The target is a DUF4258 domain-containing protein from Bacteria, and the binder is a nanobody, with both chains numbered sequentially from the first residue shown.

Target sequence: MKPTVDGERIRAAVRQGRLQWHQHALERCLERGISREEIVDVLVKGEIIEVYGQDKPYPSCLMLYVAREVLHVIAALDDDAGICHVITAYRPDLEHFEPGFRKRRK

Starting binder sequence: QVQLAESGGGLVQPGGSLRLSCSASGGTSRIIEMGWYRQAPGKQRELVASILMPPVGLTNYADSVKGRFTISRDNVEKRVYLEMNNLKPEDTAVYYCNAFASLKQYWGQGTQVTVSS

Here is the predicted structure of the unmutated complex.
């Protein structure tokens, strides 16, 4: 079964300048001190750690990138248009994720 | 298509407490974040508190309510609460529940909170 969202399609959308920033995402990221450049780094260099294939209007995923800080980004992919939508971004914590921040605590 | 139902507003004295509740229903949309905004007469609507839905749980608060208000959620239901303590007259406003899902924001009808002697 082909994945509904994969990293190469996300990277392609970003490199082609097809990245859609939603006002909600921008407001939350400003409050959290996360720059657009940091989010782009996650989209280009990060790994998909969860896929939400049933999300509407487009399937989405959770991506992780580790630099100085660990960042999570939720992104949706409009595959027909080749557009990547930034839904939100945050710094995961150990209250909700196991060390390494790839796996949710039970 | 998300529907939000709010409860818990009312009239309280300065220093009092209230607990607001909001439940989300309708559709199969995965909710990314829920929260509370407020709007006092003559002012712009402002974020009071928000919480990312499971598994994240990250909360955000306006500076004016930090230490006095707490947002929380029911782990098994699409429901959030706002515990408001040490209420002040400047907290008087209509409080709106908000949810972000399917690239859209959804709003409740609002509930009045009045803090007055």
């Amino acid at each position: 079964m082909k994945p509904t969202v994969d990293g190469e399609r996300i990277r392609a959308a970003v490199r082609q300048g097809r990245l859609q920033w939603h006002q909600h995402a921008l407001e939350r990221c400003l409050e959290r001190g996360i720059s657009r450049e940091e989010i782009v780094d996650v989209l280009v260099k990060g790994e998909i750690i969860e896929v939400y294939g049933q999300d509407k209007p487009y399937p989405s995923c959770l991506m992780l990138y580790v630099a100085r800080e660990v960042l999570h980004v939720i992104a949706a992919l409009d595959d027909d248009a080749g557009i990547c939508h930034v839904i939100t971004a945050y710094r995961p914590d150990l209250e909700h994720f196991e060390p390494g921040f790839r796996k949710r605590r039970k | 298509q998300v529907q939000l139902a709010e409860s818990g507003g009312g009239l309280v004295q300065p220093g009092g407490s209230l607990r607001l509740s909001c439940s989300a229903s309708g559709g199969t949309s995965r909710i990314i974040e829920m929260g509370w905004y407020r709007q006092a007469p003559g002012k712009q609507r402002e974020l009071v508190a928000s919480i990312l839905m499971p598994p994240v749980g990250l909360t955000n608060y306006a500076d004016s309510v930090k230490g006095r208000f707490t947002i929380s959620r029911d782990n098994v239901e699409k429901r959030v609460y706002l515990e408001m303590n040490n209420l002040k007259p400047e907290d008087t406003a209509v409080y709106y529940c908000n949810a972000f899902a399917s690239l859209k924001q959804y709003w409740g009808q609002g509930t009045q909170v009045t803090v007055s002697s």

Every structure and binding outcome below is computed from modeled complexes of the two proteins; none has been measured.

### Threonine 56 and methionine 103

This candidate carries two edits to the parent sequence, here the starting binder: threonine in place of Val56 and methionine in place of Leu103. The complex between the target and this double variant is predicted to bind about as tightly as the parent sequence's, so neither edit is carried forward. Val56, in CDR2, packs against the target's Tyr90 and makes a backbone hydrogen bond to His96. Thr56 keeps both and adds a hydrogen bond to Tyr90. Leu103, in CDR3, sits against His22, Pro57, Tyr58, His85 and Ile87; Met103 keeps all of these except His22. Both replacements largely preserve the surface they inherit, which probably explains the small effect.

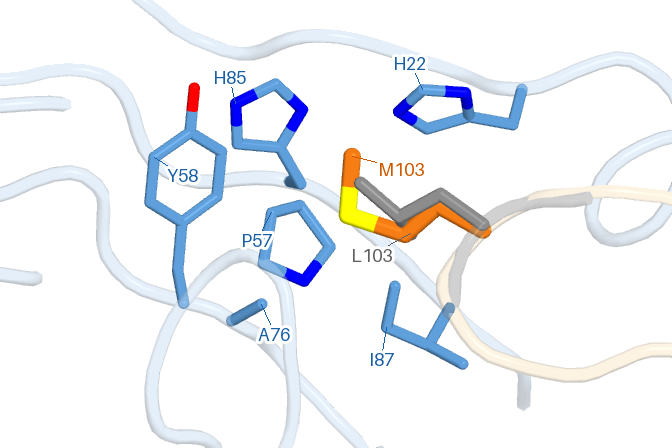
Methionine in place of Leu103, near the target's His22, Pro57, Tyr58, Ala76, His85 and Ile87; the old side chain is gray, the new one orange and the target's residues blue. The close-ups each come from a single predicted structure, whose polar contacts are dashed; the description keeps to bonds found in a majority of the models.

### Tryptophan 102

The edit is tryptophan in place of Ser102, in CDR3. The Trp102 variant is dropped: it is predicted to bind the target much worse. Ser102 makes a hydrogen bond to the backbone of the target's Lys56. Trp102 retains it and also lies against Pro57, Tyr58, Ala76, His85 and Ile87. Meanwhile the neighboring Leu103 loses its packing on Pro57, Tyr58 and His85. The large ring system has probably taken over space that Leu103 was using.

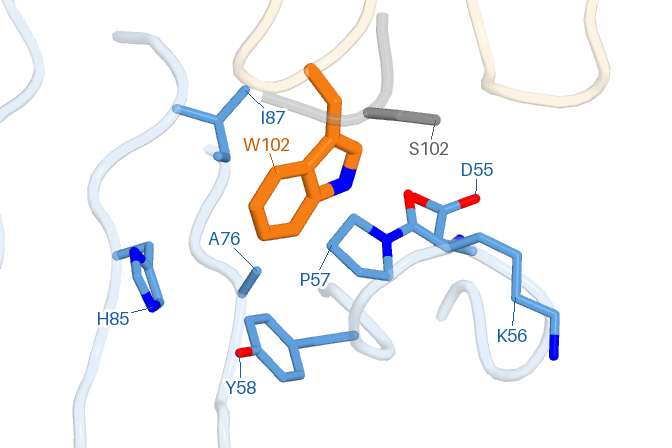
Tryptophan in place of Ser102, near the target's Asp55, Lys56, Pro57, Tyr58, Ala76, His85 and Ile87.

### Isoleucine 56

The edit is isoleucine in place of Val56, in CDR2. It is predicted to render the binder about as potent as the parent sequence, which stays as it was. Ile56 repeats what Val56 does, packing on the target's Tyr90 and making a backbone hydrogen bond to His96. Both side chains are nonpolar and branched, differing by one carbon, so a near-neutral result fits the unchanged contacts.

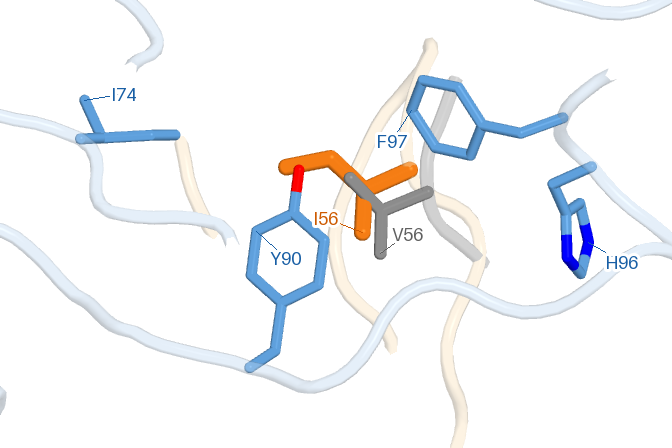
Isoleucine in place of Val56, near the target's Ile74, Tyr90, His96 and Phe97.

### Leucine 30

The edit is leucine in place of Arg30, in CDR1. For the Leu30 variant, we'd expect binding to be much weaker than the parent sequence's, and the edit is not kept. Arg30 packs on the target's Tyr52 and Asp55, forms a salt bridge with Asp55 and hydrogen-bonds to Ser60. Leu30 still packs on Tyr52 and Asp55, but both polar interactions are gone. Elsewhere, the binder's Glu33 gains a salt bridge with Arg28. The likely cost is that an uncharged side chain cannot pair with the acidic Asp55.

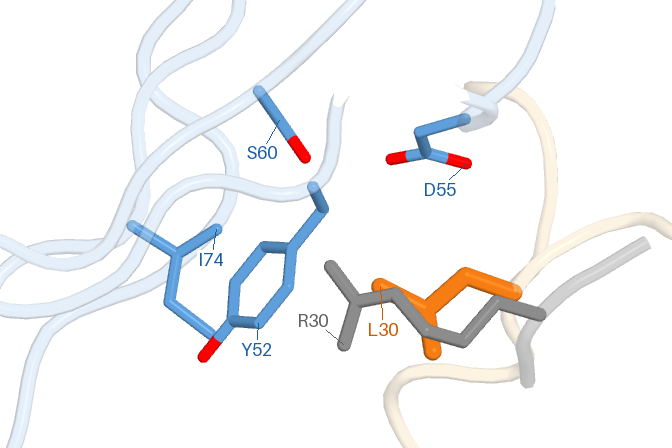
Leucine in place of Arg30, near the target's Tyr52, Asp55, Ser60 and Ile74.

### Isoleucine 33

The edit is isoleucine in place of Glu33, in CDR1. After it, the binder is predicted to hold on to the target much more loosely than the parent sequence does, so Glu33 stays. Glu33 hydrogen-bonds to the target's His24, packs on His24 and Arg28, and forms a salt bridge with Arg32. Ile33 keeps only the packing on His24. Two contacts appear elsewhere: Tyr37 hydrogen-bonds to Glu27, and Phe100 packs on His22. Facing two arginines, a nonpolar side chain probably gives up favorable charge pairing that these gains do not replace.

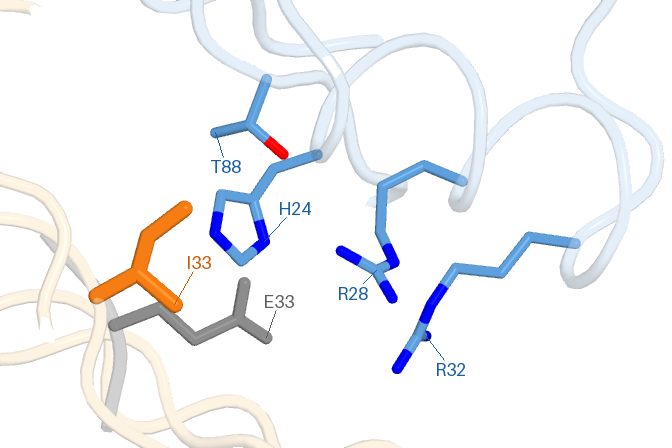
Isoleucine in place of Glu33, near the target's His24, Arg28, Arg32 and Thr88.

### Tryptophan 33 and leucine 57

Two edits come together: tryptophan in place of Glu33 in CDR1, and leucine in place of Gly57 in CDR2. The complex between the target and this variant is predicted to bind much less tightly than the parent sequence's, and both edits are set aside. Trp33 packs on the target's His24 and Ile87, but the hydrogen bond to His24 and the salt bridge with Arg32 disappear. Leu57 packs on His96, which Gly57 only grazes. Losing the acid at 33 is a plausible cause, as isoleucine there also does poorly, but the pair does not show how much Leu57 contributes.

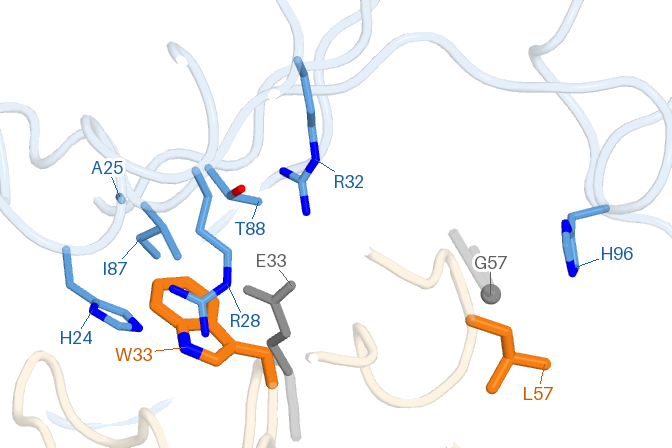
Tryptophan in place of Glu33 and leucine in place of Gly57, near the target's His24, Ala25, Arg28, Arg32, Ile87, Thr88 and His96.

### Serine 30 and threonine 57

The two edits are serine in place of Arg30, in CDR1, and threonine in place of Gly57, in CDR2. The variant is dropped, with predicted binding much worse than the parent sequence's. The model does not place either new residue reliably, so their contacts cannot be described. What can be said is that Ser30 has no charge to offer the target's Asp55, the partner of Arg30. That may matter, since leucine at 30 fares badly too, but the share belonging to Thr57 is unknown.

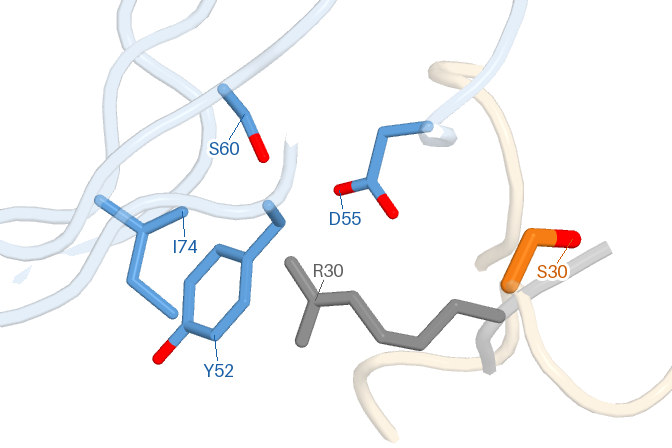
Serine in place of Arg30, laid onto the earlier design's pose, near the target's Tyr52, Asp55, Ser60 and Ile74.

### Glutamate 100

The edit is glutamate in place of Phe100, in CDR3. It is predicted to render the binder much less potent than the parent sequence, which remains unchanged. Phe100 packs on the target's His24 and Ile87. Glu100 packs on His24 and hydrogen-bonds to it, but leaves Ile87. The binder's Ile32 also loses Ile87, Glu33 stops packing on His24, and Ser102 loses its hydrogen bond to the backbone of Lys56; Glu33 does gain a salt bridge with Arg28. A charged side chain is probably a poor substitute for an aromatic ring beside nonpolar Ile87.

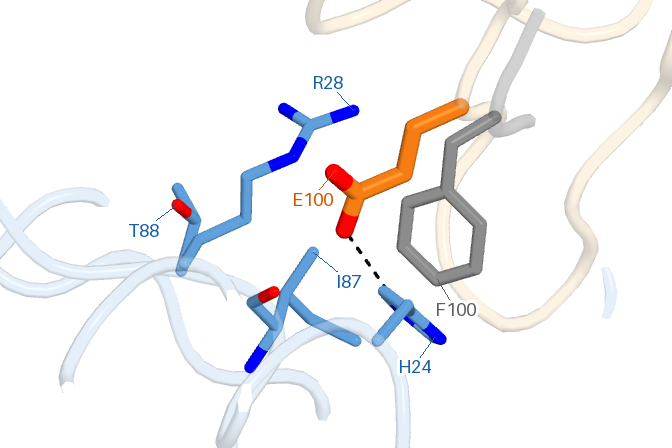
Glutamate in place of Phe100, near the target's His24, Arg28, Ile87 and Thr88.

### Glutamine 52

The edit is glutamine in place of Leu52, in CDR2. For the Gln52 variant, we'd expect binding to be weaker than the parent sequence's, so Leu52 is retained. Leu52 packs on the target's Tyr90. Gln52 gives that up for a hydrogen bond to Arg32. Around it, Glu33 exchanges its salt bridge with Arg32 for one with Arg28, and Val56 loses its backbone hydrogen bond to His96. The polar side chain probably suits the surface of Tyr90 less well than leucine does.

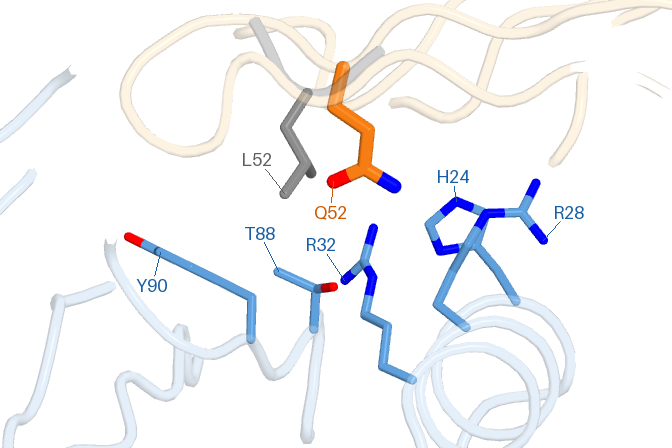
Glutamine in place of Leu52, near the target's His24, Arg28, Arg32, Thr88 and Tyr90.

### Histidine 54 and tyrosine 100

This candidate combines histidine in place of Pro54, in CDR2, with tyrosine in place of Phe100, in CDR3. After both edits, the binder is predicted to hold on to the target more tightly than the parent sequence does, and the pair is carried forward. Pro54 makes only slight contact with the target's Arg104, whereas His54 packs on Tyr52. Tyr100 keeps Phe100's packing on His24 and Ile87. Next door, Pro55 now packs on Ile74 and Tyr90 and makes a backbone hydrogen bond to Arg104, though it no longer packs on that residue. Arg30 loses its hydrogen bond to Ser60, and Val56 its packing on Tyr90. The added aromatic packing of His54 may help, but the edits are not separated.

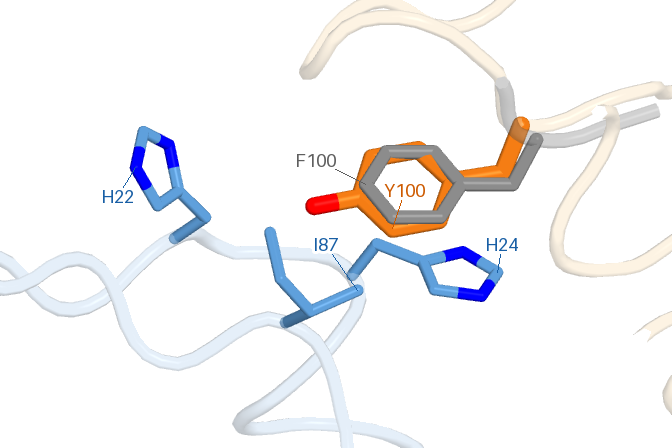
Tyrosine in place of Phe100, near the target's His22, His24 and Ile87.

### Tyrosine 54 and aspartate 103

Two edits are made to the new parent sequence: tyrosine in place of His54 in CDR2, and aspartate in place of Leu103 in CDR3. The complex between the target and this variant is predicted to bind much less tightly than the parent sequence's, and neither edit is kept. Tyr54 packs on the target's Tyr52, just as His54 does. Asp103 has no lasting contact, abandoning His22, Pro57, Tyr58, His85 and Ile87. Tyr37 also loses a hydrogen bond to Arg28. Putting a charge where leucine was packed is the likelier problem, although Tyr54 is not tested alone.

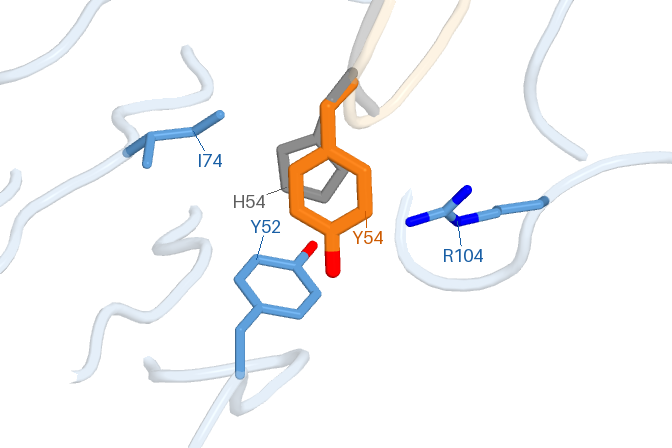
Tyrosine in place of His54, near the target's Tyr52, Ile74 and Arg104.

### Valine 103

The edit is valine in place of Leu103, in CDR3. The Val103 variant is dropped, as it is predicted to bind the target worse. Val103 still packs on the target's His22, Pro57, Tyr58 and His85, but no longer on Ile87. His54 gains a hydrogen bond to Tyr52, while Glu33 loses its packing on His24 and Pro55 its packing on Ile74. Valine is shorter than leucine and probably fills this nonpolar site less completely.

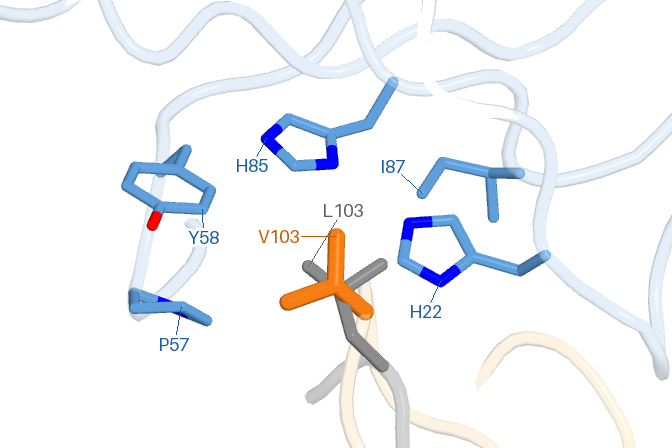
Valine in place of Leu103, near the target's His22, Pro57, Tyr58, His85 and Ile87.

### Tyrosine 29

The edit is tyrosine in place of Ser29, in CDR1. It is predicted to render the binder about as potent as the parent sequence, which is kept. Ser29 makes only marginal contact with the target's Lys56, and Tyr29 finds no stable partner. With little at stake before or after the edit, a neutral result is unsurprising: size alone brings nothing if the side chain does not settle on the target.

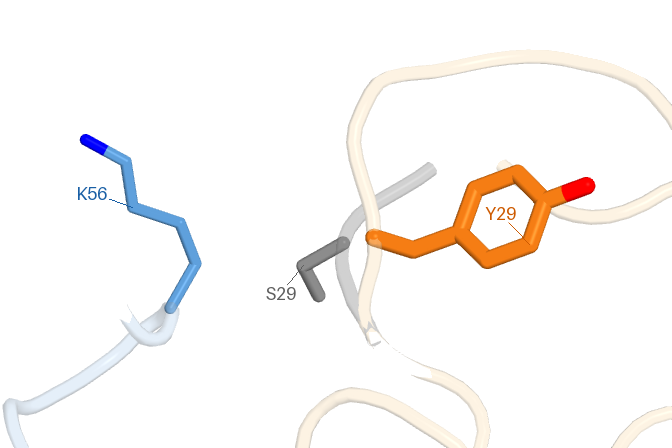
Tyrosine in place of Ser29, near the target's Lys56.

### Aspartate 33 and glutamate 105

The two edits are aspartate in place of Glu33, in CDR1, and glutamate in place of Gln105, in CDR3. For this variant, we'd expect binding to be stronger than the parent sequence's, and both edits are carried forward. In the parent sequence, Glu33 bridges to the target's Arg28 and Arg32. Asp33 keeps the salt bridge with Arg28 and the hydrogen bond and packing with His24, but loses Arg32 and the packing on Arg28. Glu105 preserves Gln105's hydrogen bond and packing with His24, despite sitting near the like-charged Glu27. Ile32 gains packing on Thr88, and Leu47 on Glu31. These contacts do not clearly account for the improvement, nor can it be assigned to either edit.

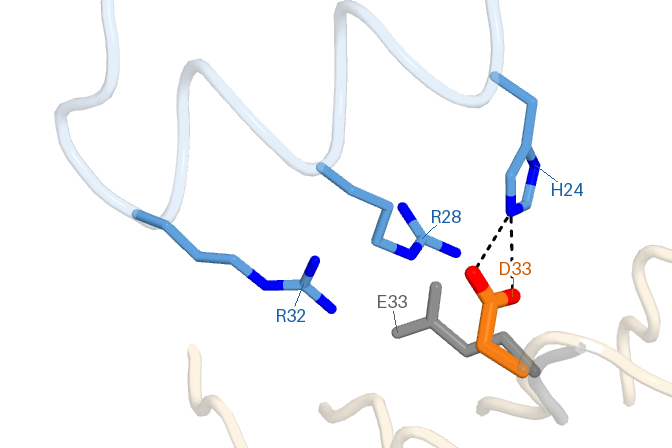
Aspartate in place of Glu33, near the target's His24, Arg28 and Arg32.

### Threonine 32 and glycine 102

The edits are threonine in place of Ile32, in CDR1, and glycine in place of Ser102, in CDR3. After them, the binder is predicted to hold on to the target more loosely than the parent sequence does, so both are rejected. Thr32 still packs on the target's Ile87 and Thr88. Gly102, having no side chain, loses the hydrogen bond to the backbone of Lys56 and only skims Lys56 and Pro57. Ser29 picks up a hydrogen bond to that same backbone and Val56 packs on Tyr90, but Glu105 stops packing on His24. The loss at 102 may contribute; the more polar Thr32 could as well.

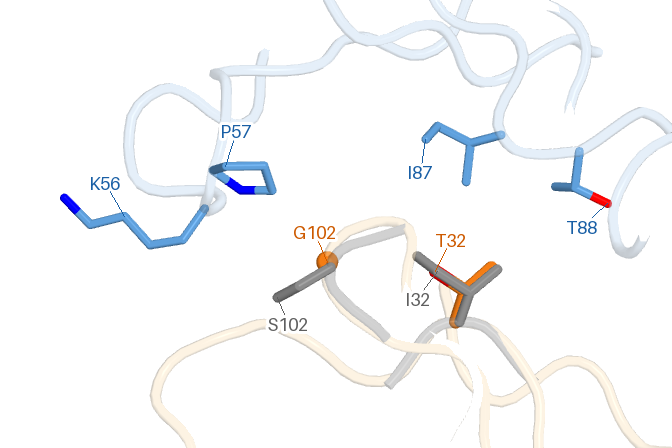
Threonine in place of Ile32 and glycine in place of Ser102, near the target's Lys56, Pro57, Ile87 and Thr88.

### Tyrosine 30

The edit is tyrosine in place of Arg30, in CDR1. The complex between the target and the Tyr30 variant is predicted to bind less tightly than the parent sequence's, and Arg30 stays. Arg30 packs on the target's Asp55 and forms a salt bridge with it. Tyr30 packs on Asp55 and Lys56 but cannot supply the positive charge. Asn60 also loses a hydrogen bond to Glu31. As with leucine, contact without charge appears insufficient here.

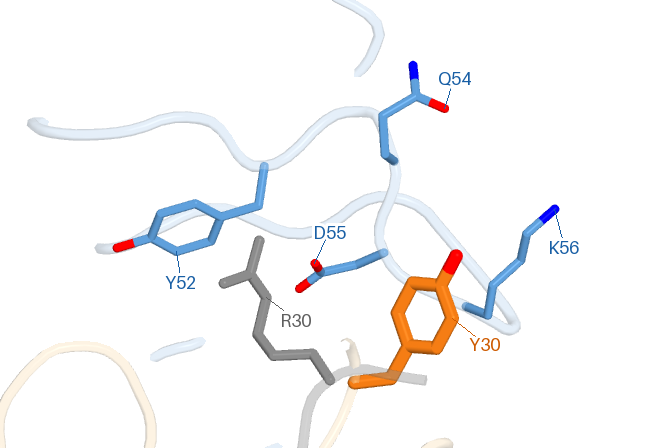
Tyrosine in place of Arg30, near the target's Tyr52, Gln54, Asp55 and Lys56.

### Threonine 50

The edit is threonine in place of Ser50, in CDR2. The Thr50 variant brings no predicted gain and no predicted loss in binding, so the parent sequence stands. Ser50 has only faint contact with the target's Arg28 and Glu31, while Thr50 packs on Arg28. Threonine adds just one methyl group to serine, and so small a change probably adds little.

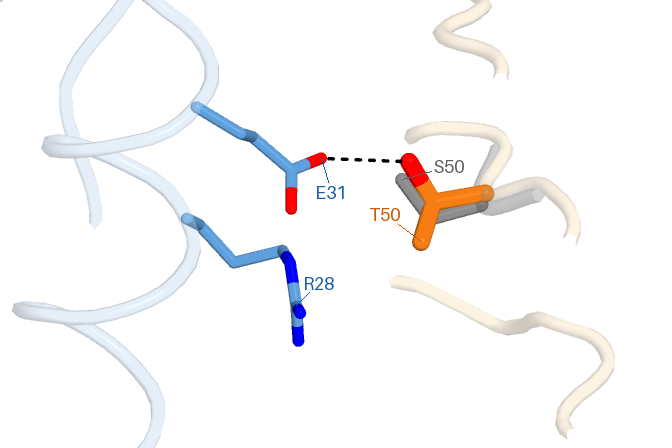
Threonine in place of Ser50, near the target's Arg28 and Glu31.

### Proline 57

The edit is proline in place of Gly57, in CDR2. It is predicted to render the binder more potent than the parent sequence, and it is carried forward. Gly57 barely meets the target's His96; Pro57 packs on it. Nearby, Asp33 gains packing on Arg28, Pro55 on Leu62 and Val56 on Tyr90, while Asn60 loses its hydrogen bond to Glu31. Proline probably helps by offering His96 a nonpolar surface that glycine lacks. As the only edit, it accounts for the whole predicted gain.

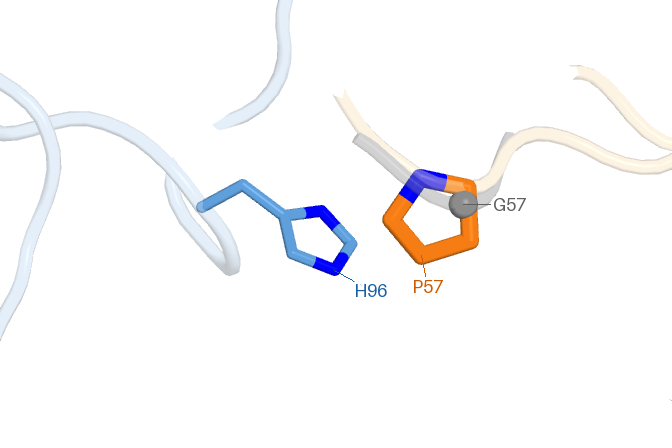
Proline in place of Gly57, near the target's His96.

### Tyrosine 52 and threonine 57

Both edits fall in CDR2: tyrosine in place of Leu52 and threonine in place of Pro57. For this variant, we'd expect binding to be weaker than the parent sequence's, and neither edit is kept. The binder's Tyr52 packs on the target's Arg28, Arg32, Thr88 and Tyr90, and hydrogen-bonds to Thr88 and to the backbone of Ala89. Thr57 swaps the packing on His96 for a backbone hydrogen bond to it. His54 gains packing on Ile74, and Leu58 a backbone hydrogen bond to Arg32. The richer set of contacts does not explain the weaker prediction, and the two edits cannot be told apart.

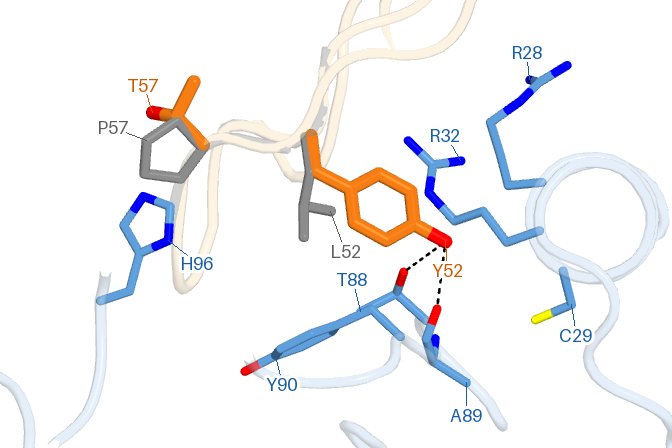
Tyrosine in place of Leu52 and threonine in place of Pro57, near the target's Arg28, Cys29, Arg32, Thr88, Ala89, Tyr90 and His96.

### The best candidate

The overall best is the Pro57 candidate, which also carries His54, Tyr100, Asp33 and Glu105. It is predicted to bind far better than the starting binder.

Final binder sequence: QVQLAESGGGLVQPGGSLRLSCSASGGTSRIIDMGWYRQAPGKQRELVASILMHPVPLTNYADSVKGRFTISRDNVEKRVYLEMNNLKPEDTAVYYCNAYASLKEYWGQGTQVTVSS

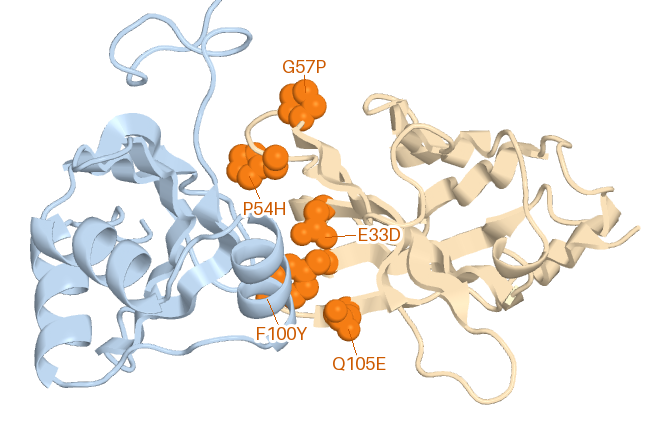
The whole final complex, with the target pale blue, the binder pale orange, and the side chains that differ from the starting binder shown as orange spheres.

### What this target wants from a binder

The predictions favor charge at two places in CDR1. Position 30 calls for arginine, facing the target's Asp55: leucine and tyrosine each weaken predicted binding alone, and serine does so in a pair. Position 33 calls for an acid, facing His24 and Arg28. Isoleucine fails there alone and tryptophan in a pair, while aspartate appears in an improved pair.

In CDR3, position 103 favors leucine against the patch formed by His22, Pro57, Tyr58, His85 and Ile87. Valine is worse, methionine looks tolerable in a pair, and aspartate belongs to a much weaker one. Position 100 favors an aromatic ring by His24; glutamate is strongly disfavored. At 102, the small, polar serine suits the backbone of Lys56. Tryptophan there is much worse, and glycine is part of a weaker pair.

In CDR2, leucine at 52 suits Tyr90 better than glutamine does, and tyrosine offers no demonstrated advantage. Proline at 57 has the clearest support of any change, packing on His96. Position 56 tolerates isoleucine, and probably threonine. Histidine at 54 and glutamate at 105 each arrive in an improved pair, so their separate value remains open. Positions 29 and 50 seem to matter little.

What to avoid, on these predictions, is removing the charges at 30 and 33, putting a charge at 100, or crowding Leu103 with a bulky neighbor. Nor should new contacts be taken as proof of improvement: tryptophan at 102 gains several and is still predicted to bind much worse.